# Reading a minibinder interface on an Ekhidna receiver domain

The target was a response regulator receiver domain-containing protein from Ekhidna, and the sequence used may represent just one domain of it.

Target sequence: MDKPTILYVDDDQFNITLFEFNFKNEFEILNATSGSEALQLIQNHDEIAAIVSDVRMPEMDGIEFITKVKESKNNLPCFLLTGYGGAQEVVDAIDQNLIVGYFSKPFDKENIITTLKSTIND

The starting design was a helical minibinder of 65 residues: SNRAALRLVRLLKPYHAKKKKEMRAAGFSDREIKRYLDQITDNVAEAIKDDPVAMRELRKFVATL

In silico complex, binder last:
């Protein structure tokens, strides 16, 4: 059974490790600790089926990152991961068709698995 | 069990301390911080439940903090 590949982007290495351990049974996980690193991975990995990115990251935040993704990979589904607050940036990103949806931090494992699988199999 | 839960709390103590300081500096209340850290603990507990090497790997990462 082929596991879809998810790119997870978060500047906190602990969150990256936690995401991998929670989701590696359902997905192949590529990770990046910056938007710039993530953009390089996207160039080299056509198998990426969806992106999950933190909103708040230094230098290139999740919105800027996904905006750049859409310039070359318009059909690649993207999701934002939000902490407390920041709902307006998420609303704006949805209104601009930058993201399919969003998830809250910390992870709701069942919701993330279900949503990503539904989106990818669509 | 209580013993497994206590080991998890000890493992996460450096991360919790670091994150608590960050969230206070960002203006989060003690209630918001507790809720966030409790959820992190739950996510870690879930991660190690089904992966026999996960505790060792998480311990390695926490040691680098």
């Amino acid at each position: 059974m082929d596991k879809p590949t998810i790119l997870y982007v978060d500047d906190d290495q602990f969150n990256i490790t936690l995401f991998e351990f929670n989701f590696k049974n359902e997905f192949e996980i590529l990770n990046a600790t910056s938007g710039s690193e993530a953009l390089q991975l996207i160039q080299n990995h056509d198998e990426i089926a969806a992106i999950v990115s933190d909103v708040r990251m230094p230098e290139m935040d999740g919105i800027e990152f996904i905006t750049k993704v859409k310039e070359s990979k318009n059909n690649l589904p993207c999701f934002l991961l939000t902490g407390y607050g920041g709902a307006q940036e998420v609303v704006d990103a949805i209104d601009q068709n930058l993201i399919v949806g969003y998830f809250s931090k910390p992870f709701d494992k069942e919701n993330i698995i279900t949503t990503l699988k539904s989106t990818i199999n669509d | 069990s209580n013993r497994a839960a206590l080991r998890l709390v000890r493992l996460l103590k450096p991360y919790h301390a670091k994150k608590k300081k960050e969230m206070r500096a960002a203006g989060f209340s003690d209630r918001e911080i507790k809720r966030y850290l409790d959820q992190i603990t739950d996510n870690v507990a879930e991660a190690i439940k089904d992966d026999p090497v996960a505790m060792r790997e998480l311990r390695k990462f926490v040691a680098t903090l």

The site on the target combined helical residues, including F14, T17, L18 and F21, with the strand residue K105 and loop residues such as D12, Y84, P106 and F107. All structures and outcomes described here came from computation, and none was measured in an experiment.

Each round altered the best design so far and was compared with it. Changes always refer to binder residues.

## Helix 2 and the residues beyond it

In round 1, R35K/I40V in helix 2 was predicted to be neutral. The pair kept a positive charge and trimmed a hydrophobic side chain. Neither the start nor this variant could be placed reliably on the target, so there were no contacts to compare.

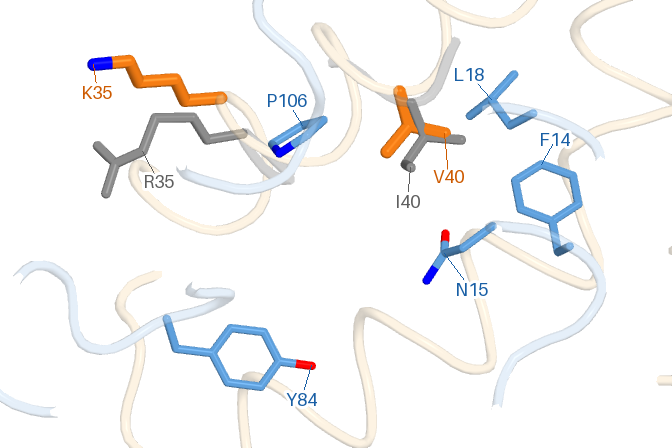
R35K/I40V near target F14, N15, L18, Y84 and P106, with old side chains in gray, new ones in orange and target residues in blue. These views use one predicted model apiece and draw its polar contacts as dashes; the description keeps to bonds found in a majority of the models.

Round 2 tried Y36S, also in helix 2, which was predicted to impair binding. The binder's position remained uncertain, though losing a broad aromatic surface may have mattered.

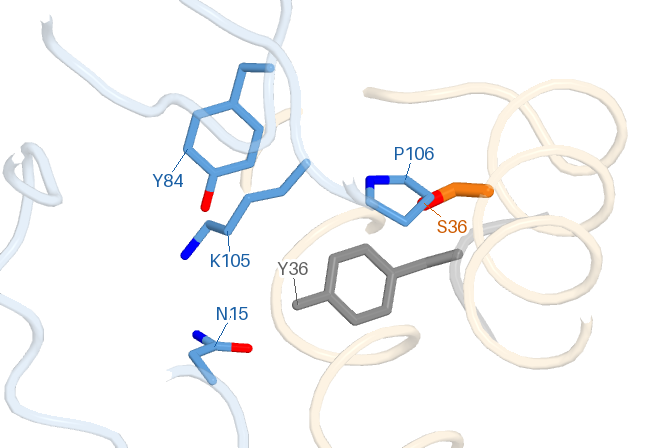
Y36S with target N15, Y84, K105 and P106.

A47L, in round 3, left predicted binding about the same. The extra hydrophobic bulk late in helix 2 did not settle how the binder sat.

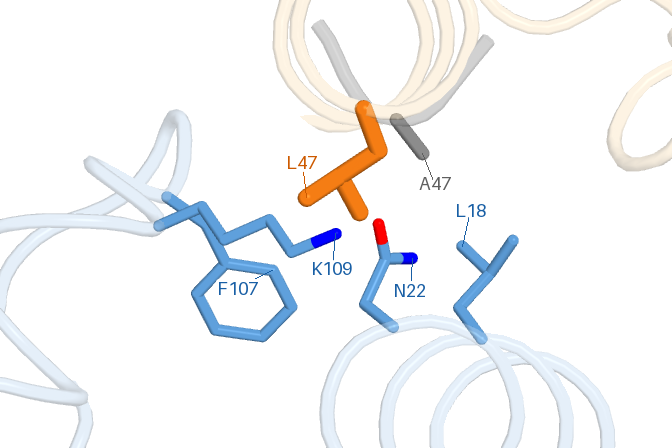
A47L near target L18, N22, F107 and K109, with the old binder overlaid on the new pose.

Round 4's change, R35M, was predicted to be neutral. The methionine found no consistent partner on the target, suggesting that position 35 contributed little, charged or not.

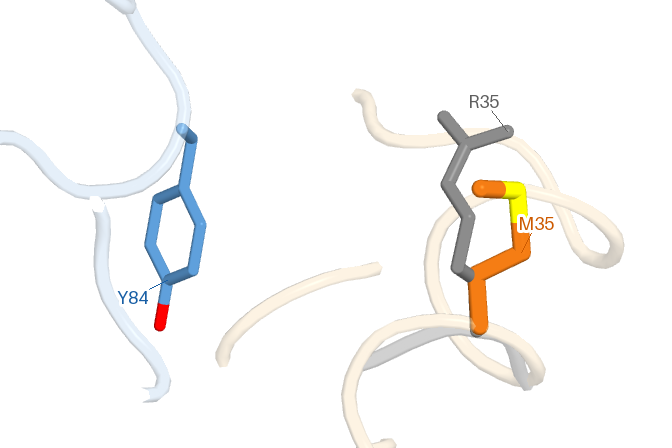
R35M with target Y84.

For Q39I in round 5, the prediction was again little change. This helix 2 isoleucine rested against target P106, a chemically reasonable pairing that brought no clear advantage.

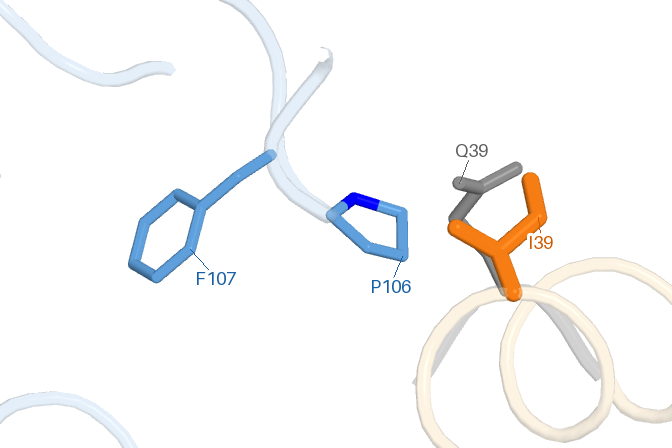
Q39I with target P106 and F107.

Round 6 introduced I40M, with no appreciable effect on predicted binding. Exchanging a branched hydrophobic side chain for a flexible one left the docking unresolved.

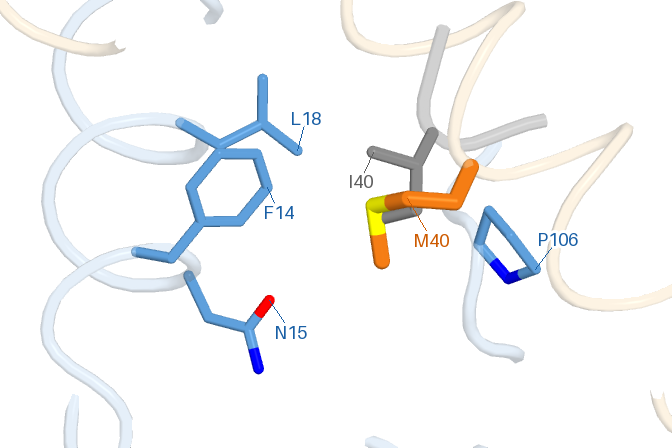
I40M with target F14, N15, L18 and P106.

In round 7, V44K/E57F was predicted to be deleterious. It put a charge at a hydrophobic position in helix 2 and removed one from helix 3. There were no trustworthy contacts to explain the result, and neither change could be blamed alone.

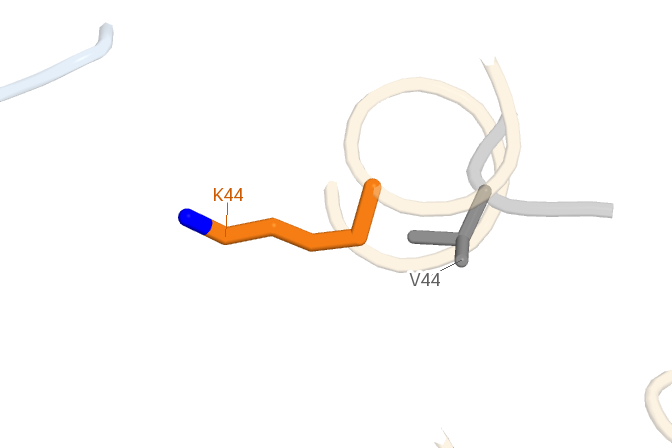
V44K, with the old binder overlaid on the new pose and no target residue near enough to draw.

D51W, in the loop after helix 2, was predicted to impair binding in round 8. Aspartate often stabilizes turns, which tryptophan might have disturbed, but the complex was too uncertain to say. The start remained the best design so far.

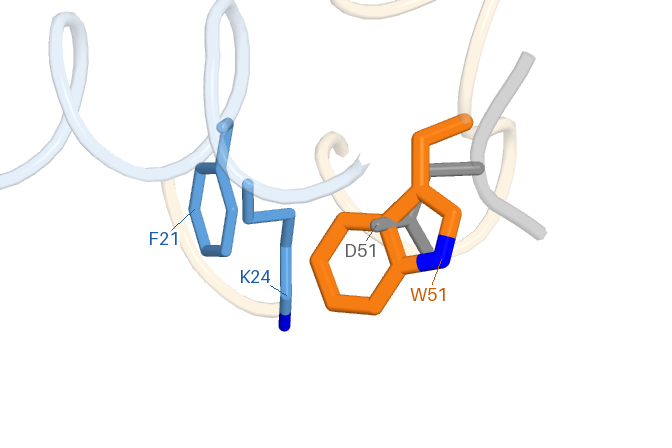
D51W with target F21 and K24.

Round 9 tried Y36W, which was predicted to improve binding greatly. The binder now took a well-defined position, with its W36 against target P106. Aromatic faces pair well with proline rings, and the order of serine, tyrosine and tryptophan suggested that a broader flat surface suited this spot. Y36W was carried forward.

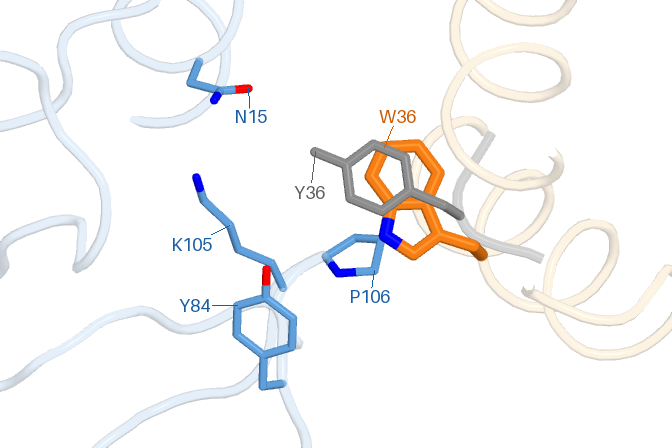
Y36W with target N15, Y84, K105 and P106.

## Around target F21 and the P106 loop

In round 10, E57N was predicted to be strongly deleterious. Binder E57 had leaned on target F21 from helix 3, and with asparagine the whole placement became unreliable. The shorter side chain may have lacked the reach, or supported the helix less well.

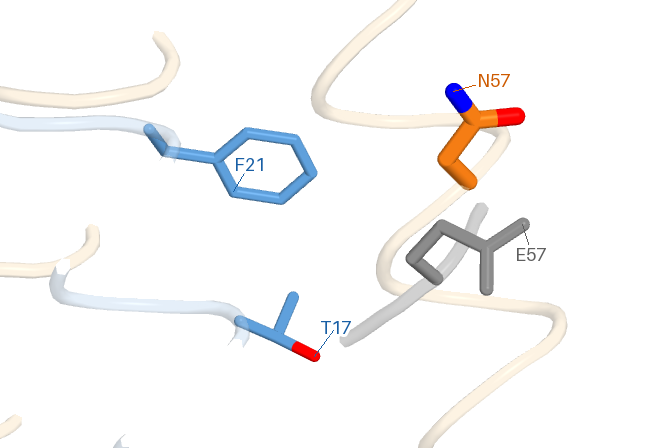
E57N with target T17 and F21.

N43M followed in round 11 and was predicted to impair binding severely. In helix 2, N43 had touched target L18 and F107 and hydrogen-bonded to the F107 backbone, while its own backbone bonded to target N22. The variant had no dependable binding mode, plausibly because methionine lacks the amide needed for the bond to F107.

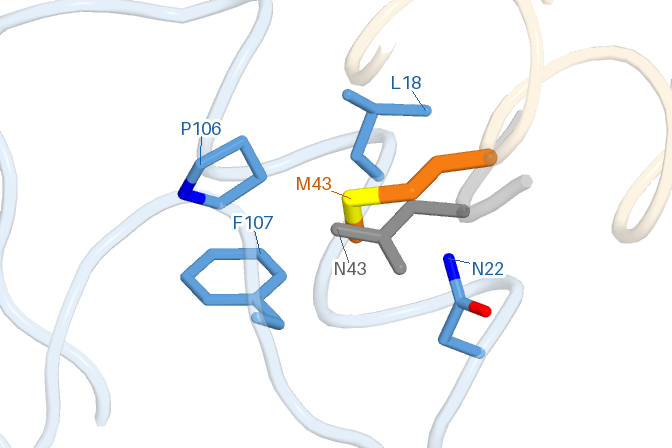
N43M with target L18, N22, P106 and F107.

Round 12 combined Q39M/A54I, at a large cost to predicted binding. Binder Q39 had contacted target P106 and hydrogen-bonded to the F107 backbone, while binder A54 in helix 3 had met target F21. The docking became uncertain. A lost hydrogen bond, crowding by isoleucine or both could have been responsible.

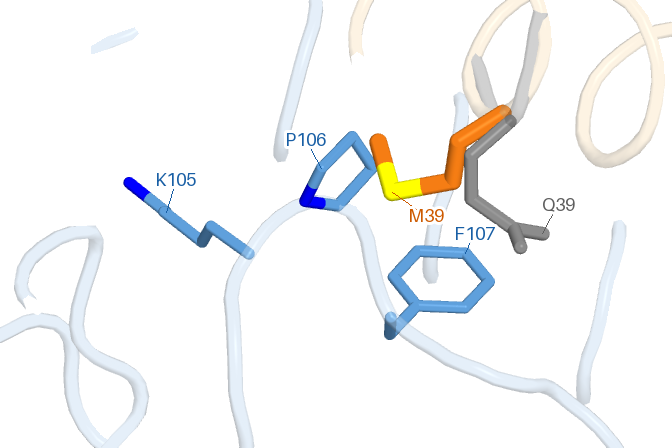
Q39M near target K105, P106 and F107, with the variant overlaid on the earlier design's pose.

## Helix 1 and target F14

In round 13, L12F was predicted to be highly beneficial. Binder L12 had made no lasting contact, whereas F12 met target F14, and the binder shifted. In helix 1, A4 and A5 gained contact with target F21, and L8 with target F14.

The shift cost the backbone bond from binder N43 to target N22, the contact of binder V44 with target L18, and the salt bridge from binder E46 to target K109. Aromatic packing and closer engagement of helix 1 apparently outweighed these losses. L12F was kept.

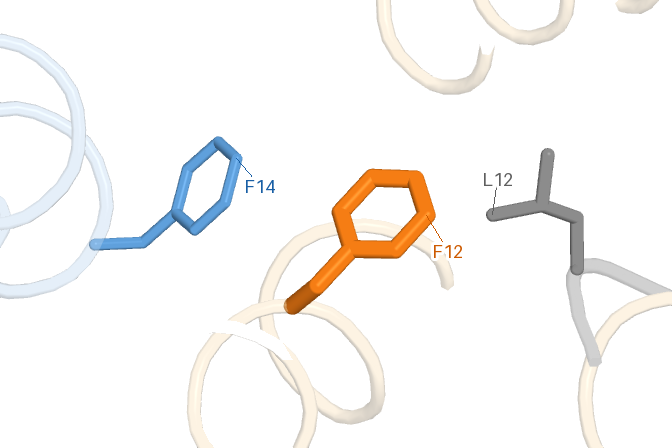
L12F near target F14, with the old binder overlaid on the new pose.

Round 14 paired L8I/Y15F in helix 1 and was predicted to improve binding. Binder I8 retained leucine's contacts with target F14, T17 and L18 and added F21. Binder F15 stayed against target D12 and F14 but no longer reached N15. Isoleucine's branching may have fitted this largely hydrophobic surface better, although this round alone could not separate the changes. Both were carried forward.

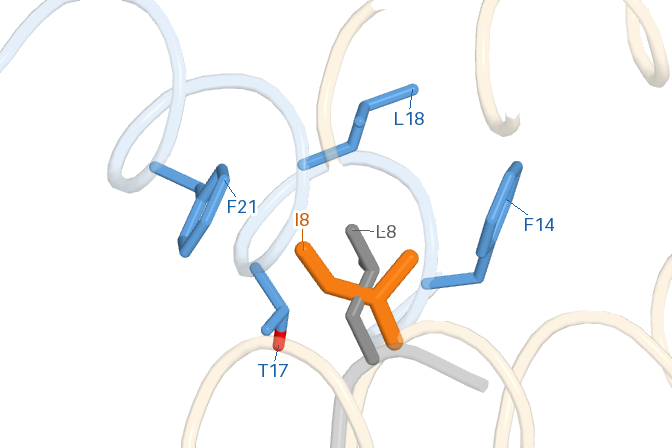
L8I with target F14, T17, L18 and F21.

## Positions facing target F21, P106 and D12

A47G, in round 15, was predicted to impair binding sharply. Binder A47 had sat against target F21, whereas glycine only grazed F21 and K24. Binder I8 also lost target F21, binder L11 lost target T17, and the salt bridge from binder K18 to target D12 disappeared, although binder W36 regained target P106. Removing the methyl group probably both loosened the packing and made helix 2 more flexible.

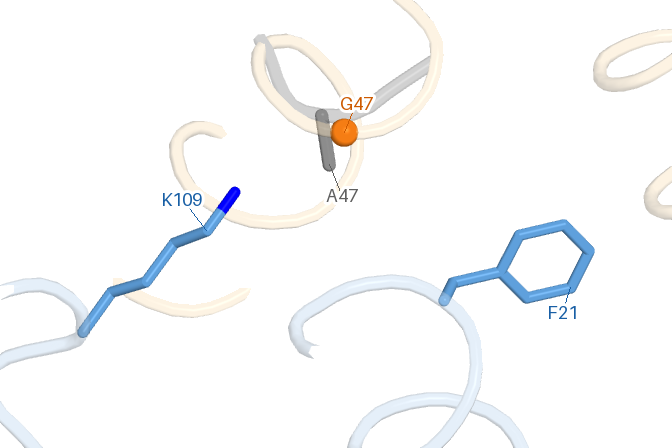
A47G near target F21 and K109, with the old binder overlaid on the new pose.

Round 16 tested Q39K, which was predicted to be neutral. Both side chains lay against target P106, presumably through their methylene groups. By this stage binder Q39 no longer hydrogen-bonded to target F107, so its amide may have been dispensable. Glutamine stayed.

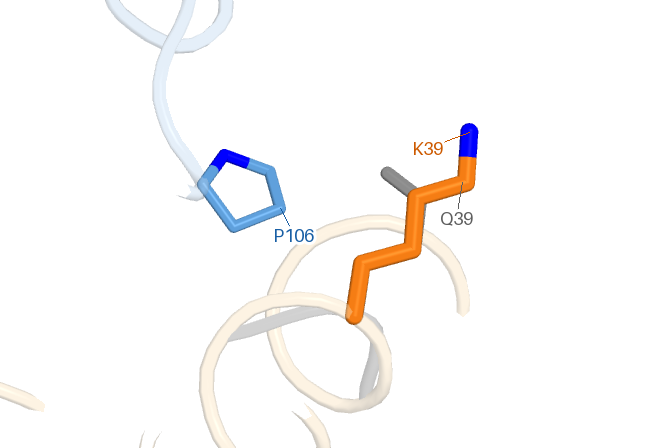
Q39K with target P106.

In round 17, the reversal F15Y made little difference to predicted binding. Tyrosine kept the contacts with target D12 and F14 and restored the one with N15. The hydroxyl therefore seemed unimportant, pointing to L8I as the likely source of the gain in round 14. Binder F15 was retained.

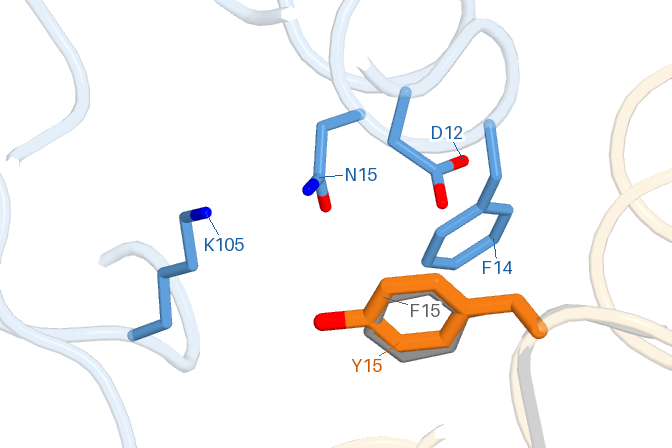
F15Y with target D12, F14, N15 and K105.

## The interface as a whole

The best design overall was that of round 14, carrying L8I/L12F/Y15F/Y36W. It was predicted to bind far better than the start, with a confidently modelled interface.

Final sequence: SNRAALRIVRLFKPFHAKKKKEMRAAGFSDREIKRWLDQITDNVAEAIKDDPVAMRELRKFVATL

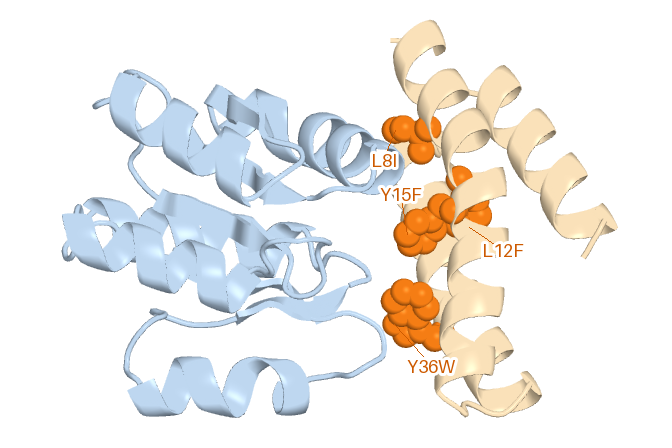
The final complex, with the target in pale blue, the binder in pale orange and side chains that differ from the start as orange spheres.

The predictions favored a binder that covered the target's hydrophobic helical face and its neighboring loops together. Around target F14, this meant phenylalanine at binder position 12, probably isoleucine at 8, and either phenylalanine or tyrosine at 15, alongside binder L11, I40 and V44. Target F21 was met by binder I8 and by small alanines at positions 4, 5 and 47.

At the loops, the predictions favored tryptophan at binder position 36, which in the final complex lay against target G83 and Y84 and hydrogen-bonded to the K105 backbone. Asparagine at binder position 43 supplied a bond to the backbone of target F107. Binder R7, K18 and E22 made polar links to target T17, D12 and Y84, respectively, but were never varied.

Binder positions 35 and 39 tolerated the single changes tried. The predictions argued against serine at 36, methionine at 43, glycine at 47, tryptophan at 51 and asparagine at 57, and against the pairs V44K/E57F and Q39M/A54I, each in the design where it was tested. Overall, they favored broad aromatic surfaces at binder positions 12 and 36, with the amide at 43 and the close-fitting methyl group at 47 preserved.